Side-chain choices in a nanobody against S-adenosylmethionine decarboxylase proenzyme

The target is S-adenosylmethionine decarboxylase proenzyme from the TACK group of archaea: MGVELGRHLILEIQGCDPEKLAKAEEIERLLVEAARKSQLTIMGVKTHYFNPGATSMVIIGESHLSIHTWPEYGYAAVDIFVCRGKDPWKACKVIIEALKPEKVRALEIKRGVDTLIVEDVPSFFEKLSELERNEEVKRSIRES

The starting binder is a nanobody of 112 residues: EVQLVESGGGLVQAGGSLRLSCVASGITVEKVSMAWYRQPPGNERDWVATIIRDKTYYADSVKGRFTVSRDNAKNTLYLQMNSLEPEDTATYYCWDDYNGIWGQGTLVTVSS

Folding the sequences together gives this model.
Amino acid sequence: MGVELGRHLILEIQGCDPEKLAKAEEIERLLVEAARKSQLTIMGVKTHYFNPGATSMVIIGESHLSIHTWPEYGYAAVDIFVCRGKDPWKACKVIIEALKPEKVRALEIKRGVDTLIVEDVPSFFEKLSELERNEEVKRSIRES
Amino acid sequence: EVQLVESGGGLVQAGGSLRLSCVASGITVEKVSMAWYRQPPGNERDWVATIIRDKTYYADSVKGRFTVSRDNAKNTLYLQMNSLEPEDTATYYCWDDYNGIWGQGTLVTVSS
Repeated sequence: MGVELGRHLILEIQGCDPEKLAKAEEIERLLVEAARKSQLTIMGVKTHYFNPGATSMVIIGESHLSIHTWPEYGYAAVDIFVCRGKDPWKACKVIIEALKPEKVRALEIKRGVDTLIVEDVPSFFEKLSELERNEEVKRSIRES
Repeated sequence: EVQLVESGGGLVQAGGSLRLSCVASGITVEKVSMAWYRQPPGNERDWVATIIRDKTYYADSVKGRFTVSRDNAKNTLYLQMNSLEPEDTATYYCWDDYNGIWGQGTLVTVSS
């Protein structure tokens, strides 16, 4: 049997305000914030402006975060790849709350040696709501 | 051996200012990505500020009030905290991304 080494979340983000996708500085800041609020380490940041749109990549000690934006379509492609034991959905939530898209399609991929498990996320916003409810329940248990 | 030693915490009234220091040994602060986090009583550590080369990044809750900087000659990271609020009460930690090392923390208490 294989060895699972990471969780990879691939996001198709649609229906964003073009203004939120256009400025390379803002996109870079968003990824740094997502990494930090997910308690990920940052080893490097590289951002390139394409006029329009930007690509930003954050090298984390746990793998990477990346985004490429097409402001003219209100669309962004996002990769969140973290080591096993880290939760890619934390960084996902930060990005979604900032960009406020109308529609998101997602795949969650478990990757490793002789391991490739691909799961479609058919109801993205329901999934986020479920994750938030689960965190609230966990917090209530710790506090009681 | 990499060590981070925070200092400068204390009791301050709301609206006041403090400057925290994180003296590093075993690394060169100029060459690494570093951050400040804080842990309010009974809560998880929250990100506060990050410095990567010449760029700085801040959590929304402290933007405009806090400034992260470094003094390369003293191998020290700073956090200048202005317009302090009771909600800023926490233990503040210095973080070294390269080695994955925390300091011991320094307590800041903001009274109303």

The site includes a helical face of the target (E28, R29, V32, E33, R36, K37), the following loop (Q39 to I42), strand residues M43 and V45, and helical residues near the C terminus (E135, R139, R142, E143). Numbering runs sequentially along each chain, with no antibody scheme. All structures and outcomes here are computed predictions, unverified by experiment. Each trial makes one substitution in the reference, the best design so far, which is initially the starting binder.

The binder's D97, in CDR3, forms a salt bridge with target R36, lies against T41 and I42, and hydrogen-bonds to the I42 backbone. How would D97R change predicted engagement? It weakens it greatly, and the starting design remains the reference. The variant has no dependable pose, probably because a long, positive side chain replaces a short acid beside the target's arginine.

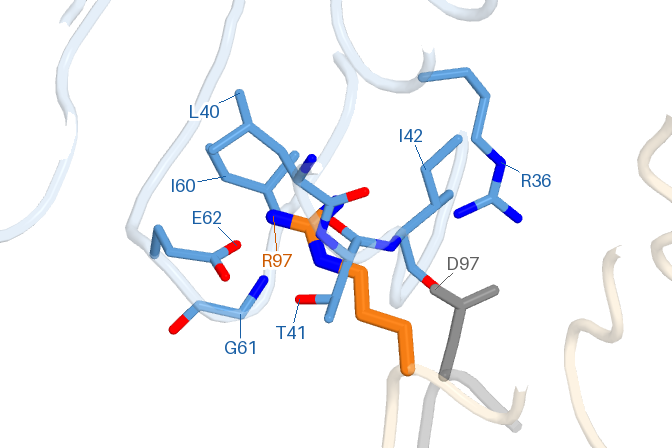
D97R overlaid on the reference pose near target R36, T41 and I42, with the old side chain gray, the new one orange and target residues blue. Throughout, dashed lines are the polar contacts of just the one model drawn; the discussion ignores those that don't recur across predictions.

In CDR2, the binder's Y57 hydrogen-bonds to target E28 and rests on V32. What is the impact of Y57R on predicted binding strength? It decreases sharply, and no reliable complex emerges. Arginine could in principle pair with E28, but it lacks tyrosine's rigid, hydroxyl-tipped ring and brings positive charge near target R29.

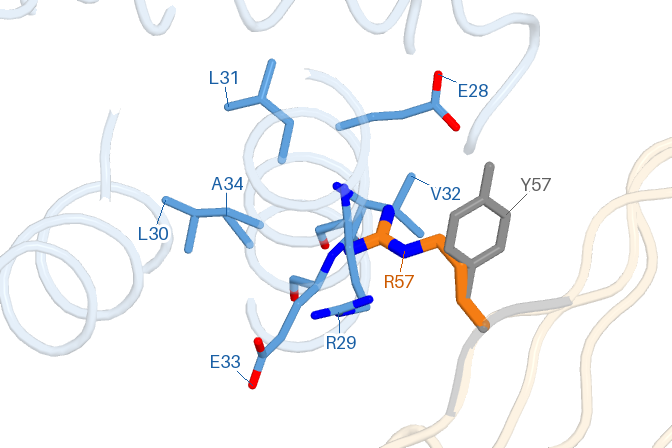
Y57R overlaid on the reference pose near target E28, R29 and V32.

Is Y57T, which keeps a hydroxyl at the position touching target E28 and V32, a good or bad idea? A bad one: predicted affinity falls steeply, and the binder's placement is uncertain. Threonine is probably too short to reach E28 or cover V32.

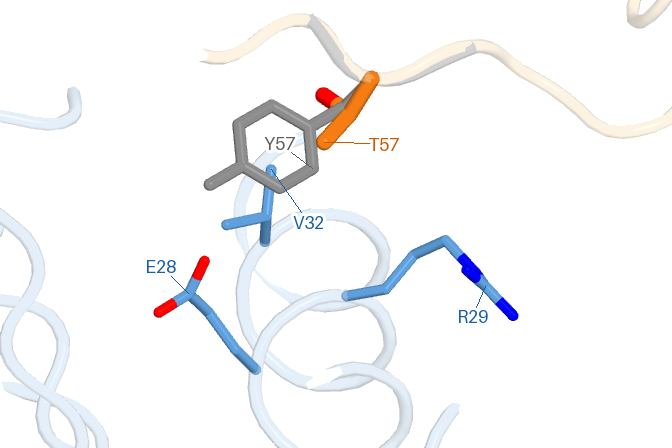
Y57T overlaid on the reference pose beside target E28, R29 and V32.

The binder's I52, also in CDR2, sits against target I42. How would I52T alter modelled engagement? It becomes much weaker, with no trustworthy pose. The smaller, more polar threonine likely makes a poor partner for the hydrophobic I42.

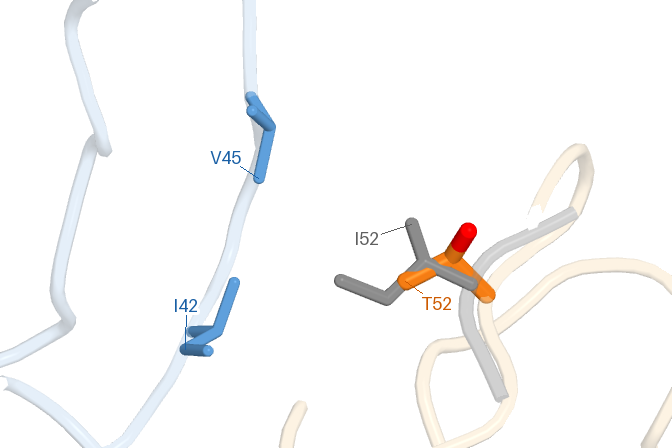
I52T overlaid on the reference pose near target I42 and V45.

What does D97T do to the predicted strength of binding, given the aspartate's contacts with target R36, T41 and I42? Strength drops far below the reference, and the complex is poorly defined. Threonine is compact and can form hydrogen bonds, but it cannot form a salt bridge, a plausible reason for the loss.

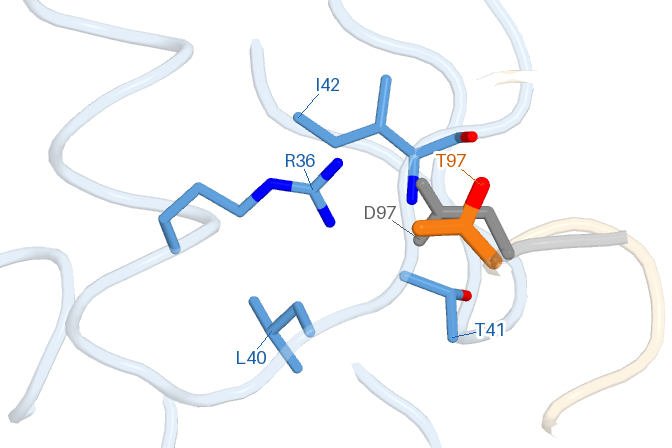
D97T overlaid on the reference pose beside target R36, T41 and I42.

In CDR1, the binder's S33 hydrogen-bonds to target R36. Does S33G help or hurt? It helps: predicted affinity rises, and this variant becomes the reference. G33 makes no consistent contact with the target, so the contacts do not explain the gain. Glycine may leave more room around R36 or let the binder's backbone relax.

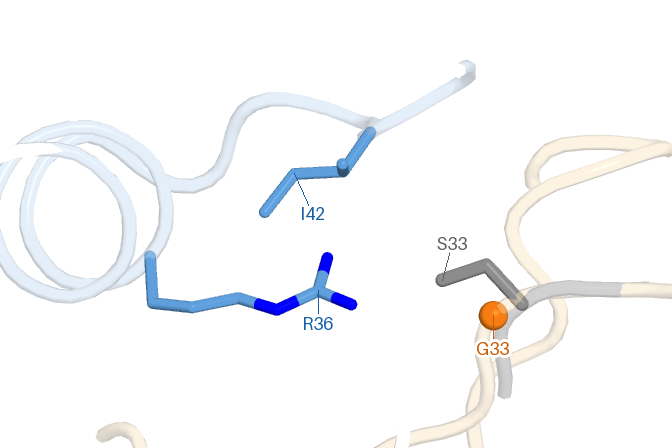
S33G with target R36 and I42.

The binder's A59, in CDR2, has no lasting contact with the target. How would A59L affect predicted engagement? It strengthens it, and L59 joins G33 in the reference. The leucine only grazes target K37, but the binder's Y37 now packs against target R36 and its W102 against Q39. Binder D60 also trades an unfavorable approach to target E33 for a salt bridge with R29. The gain may therefore come from a shift in how the whole binder sits.

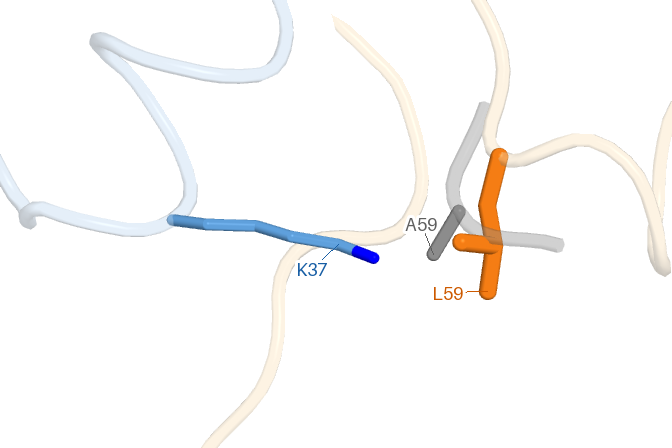
A59L with target K37.

D97E keeps the charge of the binder residue that meets target R36 and the T41–I42 loop. What is its impact on computed binding strength? Strength decreases greatly, and the pose becomes unreliable. Charge alone appears insufficient: the extra methylene probably misplaces the carboxylate relative to R36 and the I42 backbone.

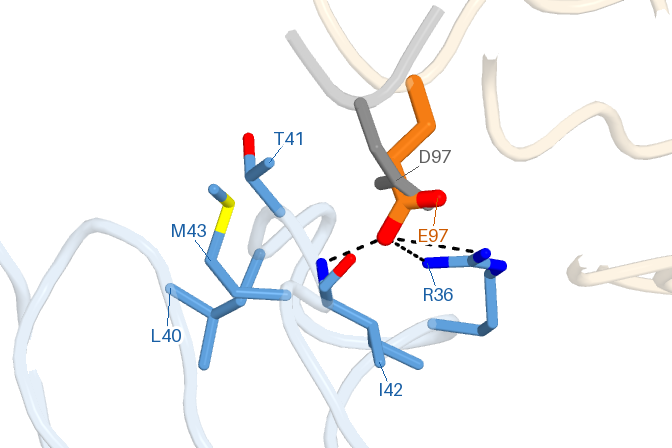
D97E with target R36, T41 and I42.

The binder's T50, in CDR2, hydrogen-bonds to target R36 and packs against it. Is T50Y a good or bad idea? A bad one, with a large fall in predicted affinity. Y50 touches target V32, R36 and I42, and binder D97 gains a backbone hydrogen bond with target T41. However, the bond from position 50 to R36 disappears, and the binder's Y37, W95 and D97 lose their packing on target R36, T41 and I42, respectively. The bulky ring seems to make its own contacts at its neighbors' expense.

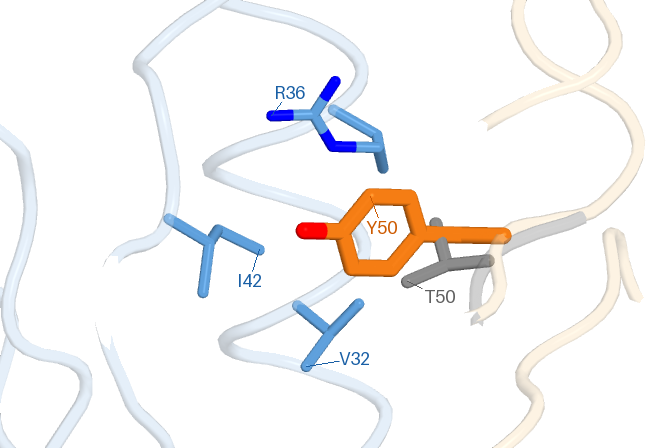
T50Y with target V32, R36 and I42.

The binder's A35, in CDR1, just brushes target R36. How would A35E change modelled engagement? It weakens it severely, leaving no credible pose. An acid near an arginine looks attractive, but glutamate probably lacks room here, and burying its charge would be costly.

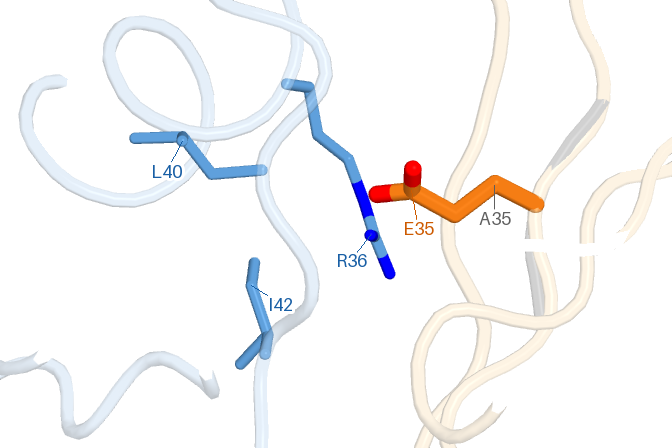
A35E overlaid on the reference pose near target R36, L40 and I42.

In the current reference, binder Y57 hydrogen-bonds to target E28 and lies against E28, R29 and V32. What effect does Y57F have on expected binding strength? It decreases markedly, and the binder finds no settled position. Only the hydroxyl has been removed, which suggests that the hydrogen bond to E28 matters and the ring alone is not enough.

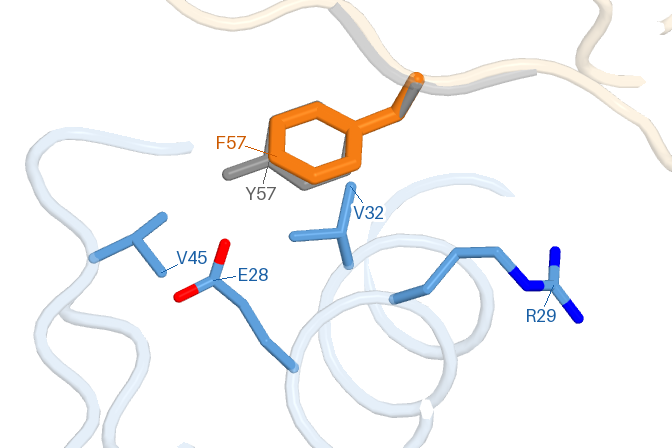
Y57F overlaid on the reference pose beside target E28, R29 and V32.

The binder's W95, in CDR3, rests on target T41. Does W95F help or hurt? It hurts: predicted affinity drops a long way. F95 still touches T41, but binder Y37 and W102 lose their packing on target R36 and Q39, and binder D60 again approaches the like-charged target E33. Much of what came with A59L is undone, so the larger ring may support that seating.

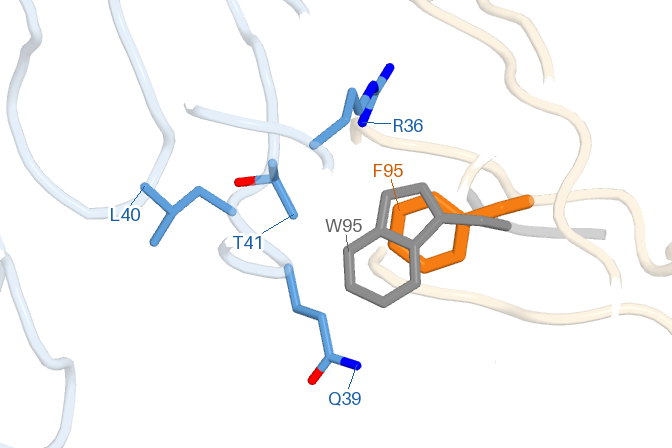
W95F with target R36, Q39 and T41.

In CDR2, the binder's K55 forms a salt bridge with target E28. How would K55H alter predicted engagement? It is far weaker, and no dependable complex forms in the prediction. Histidine is shorter and mostly uncharged at neutral pH, so it probably cannot maintain the bridge.

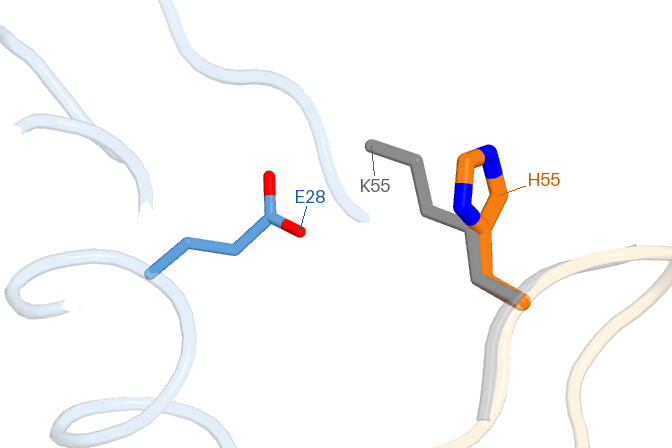
K55H overlaid on the reference pose near target E28.

The binder's N99, in CDR3, makes no persistent contact with the target. What is the impact of N99S on predicted binding strength? It increases, and S99 is carried into the reference with G33 and L59. The serine has no regular target contact either, and binder T50 stops packing on target R36, though their hydrogen bond remains. These contacts do not account for the gain, which might reflect the conformation of CDR3.

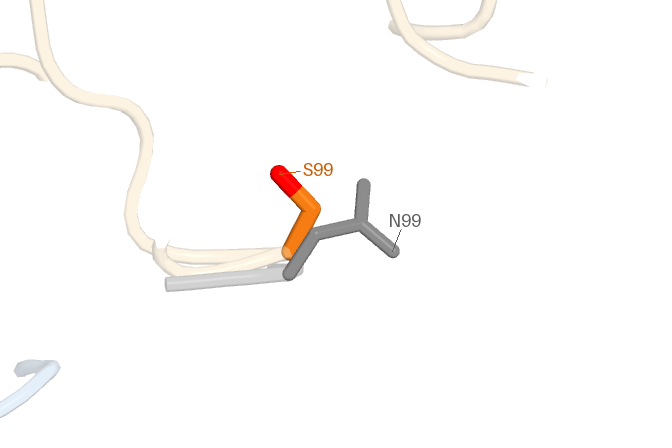
N99S, with no target residue close enough to be drawn.

Is D97Y a good or bad idea where the binder's aspartate meets target R36, T41 and I42? A bad one: modelled affinity plunges, and the pose is unresolved. Tyrosine lacks the charge and is likely too bulky for a space suited to a short acid.

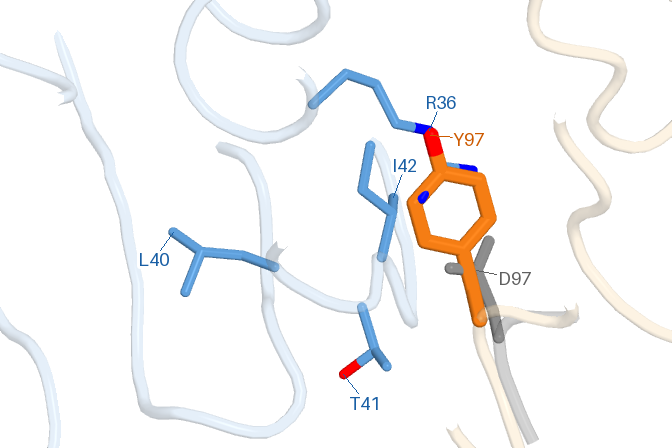
D97Y overlaid on the reference pose beside target R36, T41 and I42.

How would D97L, with a similarly branched side chain facing those same target residues, change predicted engagement? It weakens it drastically, again without a reliable pose. Leucine might pack against I42, but it can neither pair with R36 nor hydrogen-bond through its side chain.

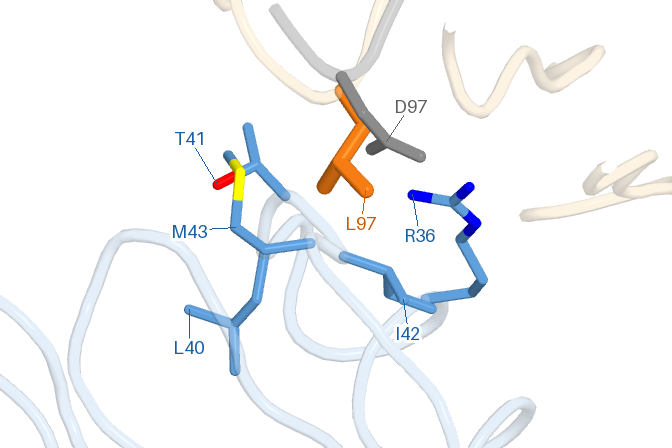
D97L overlaid on the reference pose beside target R36, T41 and I42.

Binder Y57 still bonds to target E28 and packs on R29 and V32. What does Y57K do to computed binding strength? It lowers it greatly and leaves the placement uncertain. As with arginine, a possible ion pair with E28 seems no substitute for the ring and hydroxyl together.

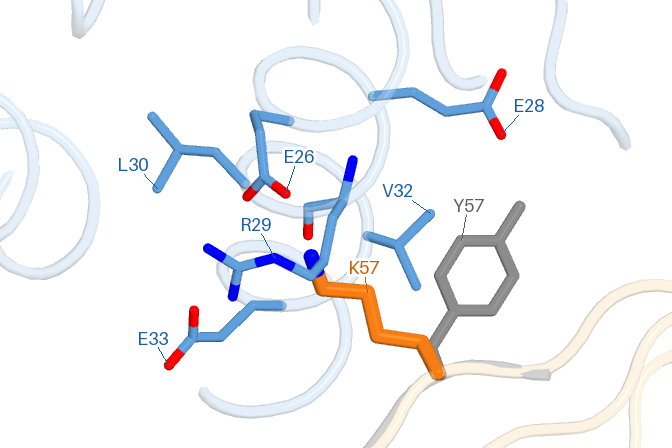
Y57K overlaid on the reference pose near target E28, R29 and V32.

The best design carries S33G, A59L and N99S, and is predicted to bind much better than the start, with a confidently modelled interface: EVQLVESGGGLVQAGGSLRLSCVASGITVEKVGMAWYRQPPGNERDWVATIIRDKTYYLDSVKGRFTVSRDNAKNTLYLQMNSLEPEDTATYYCWDDYSGIWGQGTLVTVSS

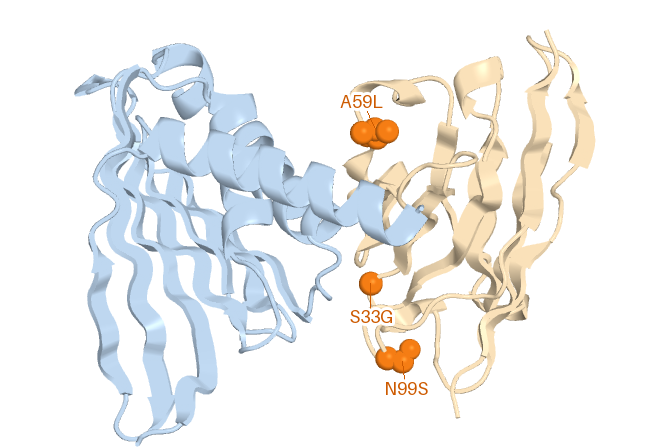
The final complex, with the target pale blue, the binder pale orange and side chains that differ from the start as orange spheres.

The predictions favor a binder built around target R36 and the following loop. Binder position 97 needs aspartate, whose charge and length suit R36 and the I42 backbone; every replacement tried fares far worse. Binder T50 and Y37 add hydrogen bonds to R36, while A35, Y37 and W47 pack around it. Along the target loop, the preference is for a hydrophobic I52 against I42 and a large W95 against Q39 and T41.

On the target helix, the predictions favor a positive binder K55 paired with E28, and a Y57 that both bonds to E28 and covers R29 and V32. Binder D60 pairs with target R29, and binder E44 with target R139 and R142, though neither binder position is varied here.

The modelled gains come from glycine at binder position 33, leucine at 59 and serine at 99, all with little or no direct contact. The changes to avoid are bulk or added charge around target R36, as in T50Y and A35E, and even mild-looking substitutions at the main contacts, such as D97E, Y57F and W95F.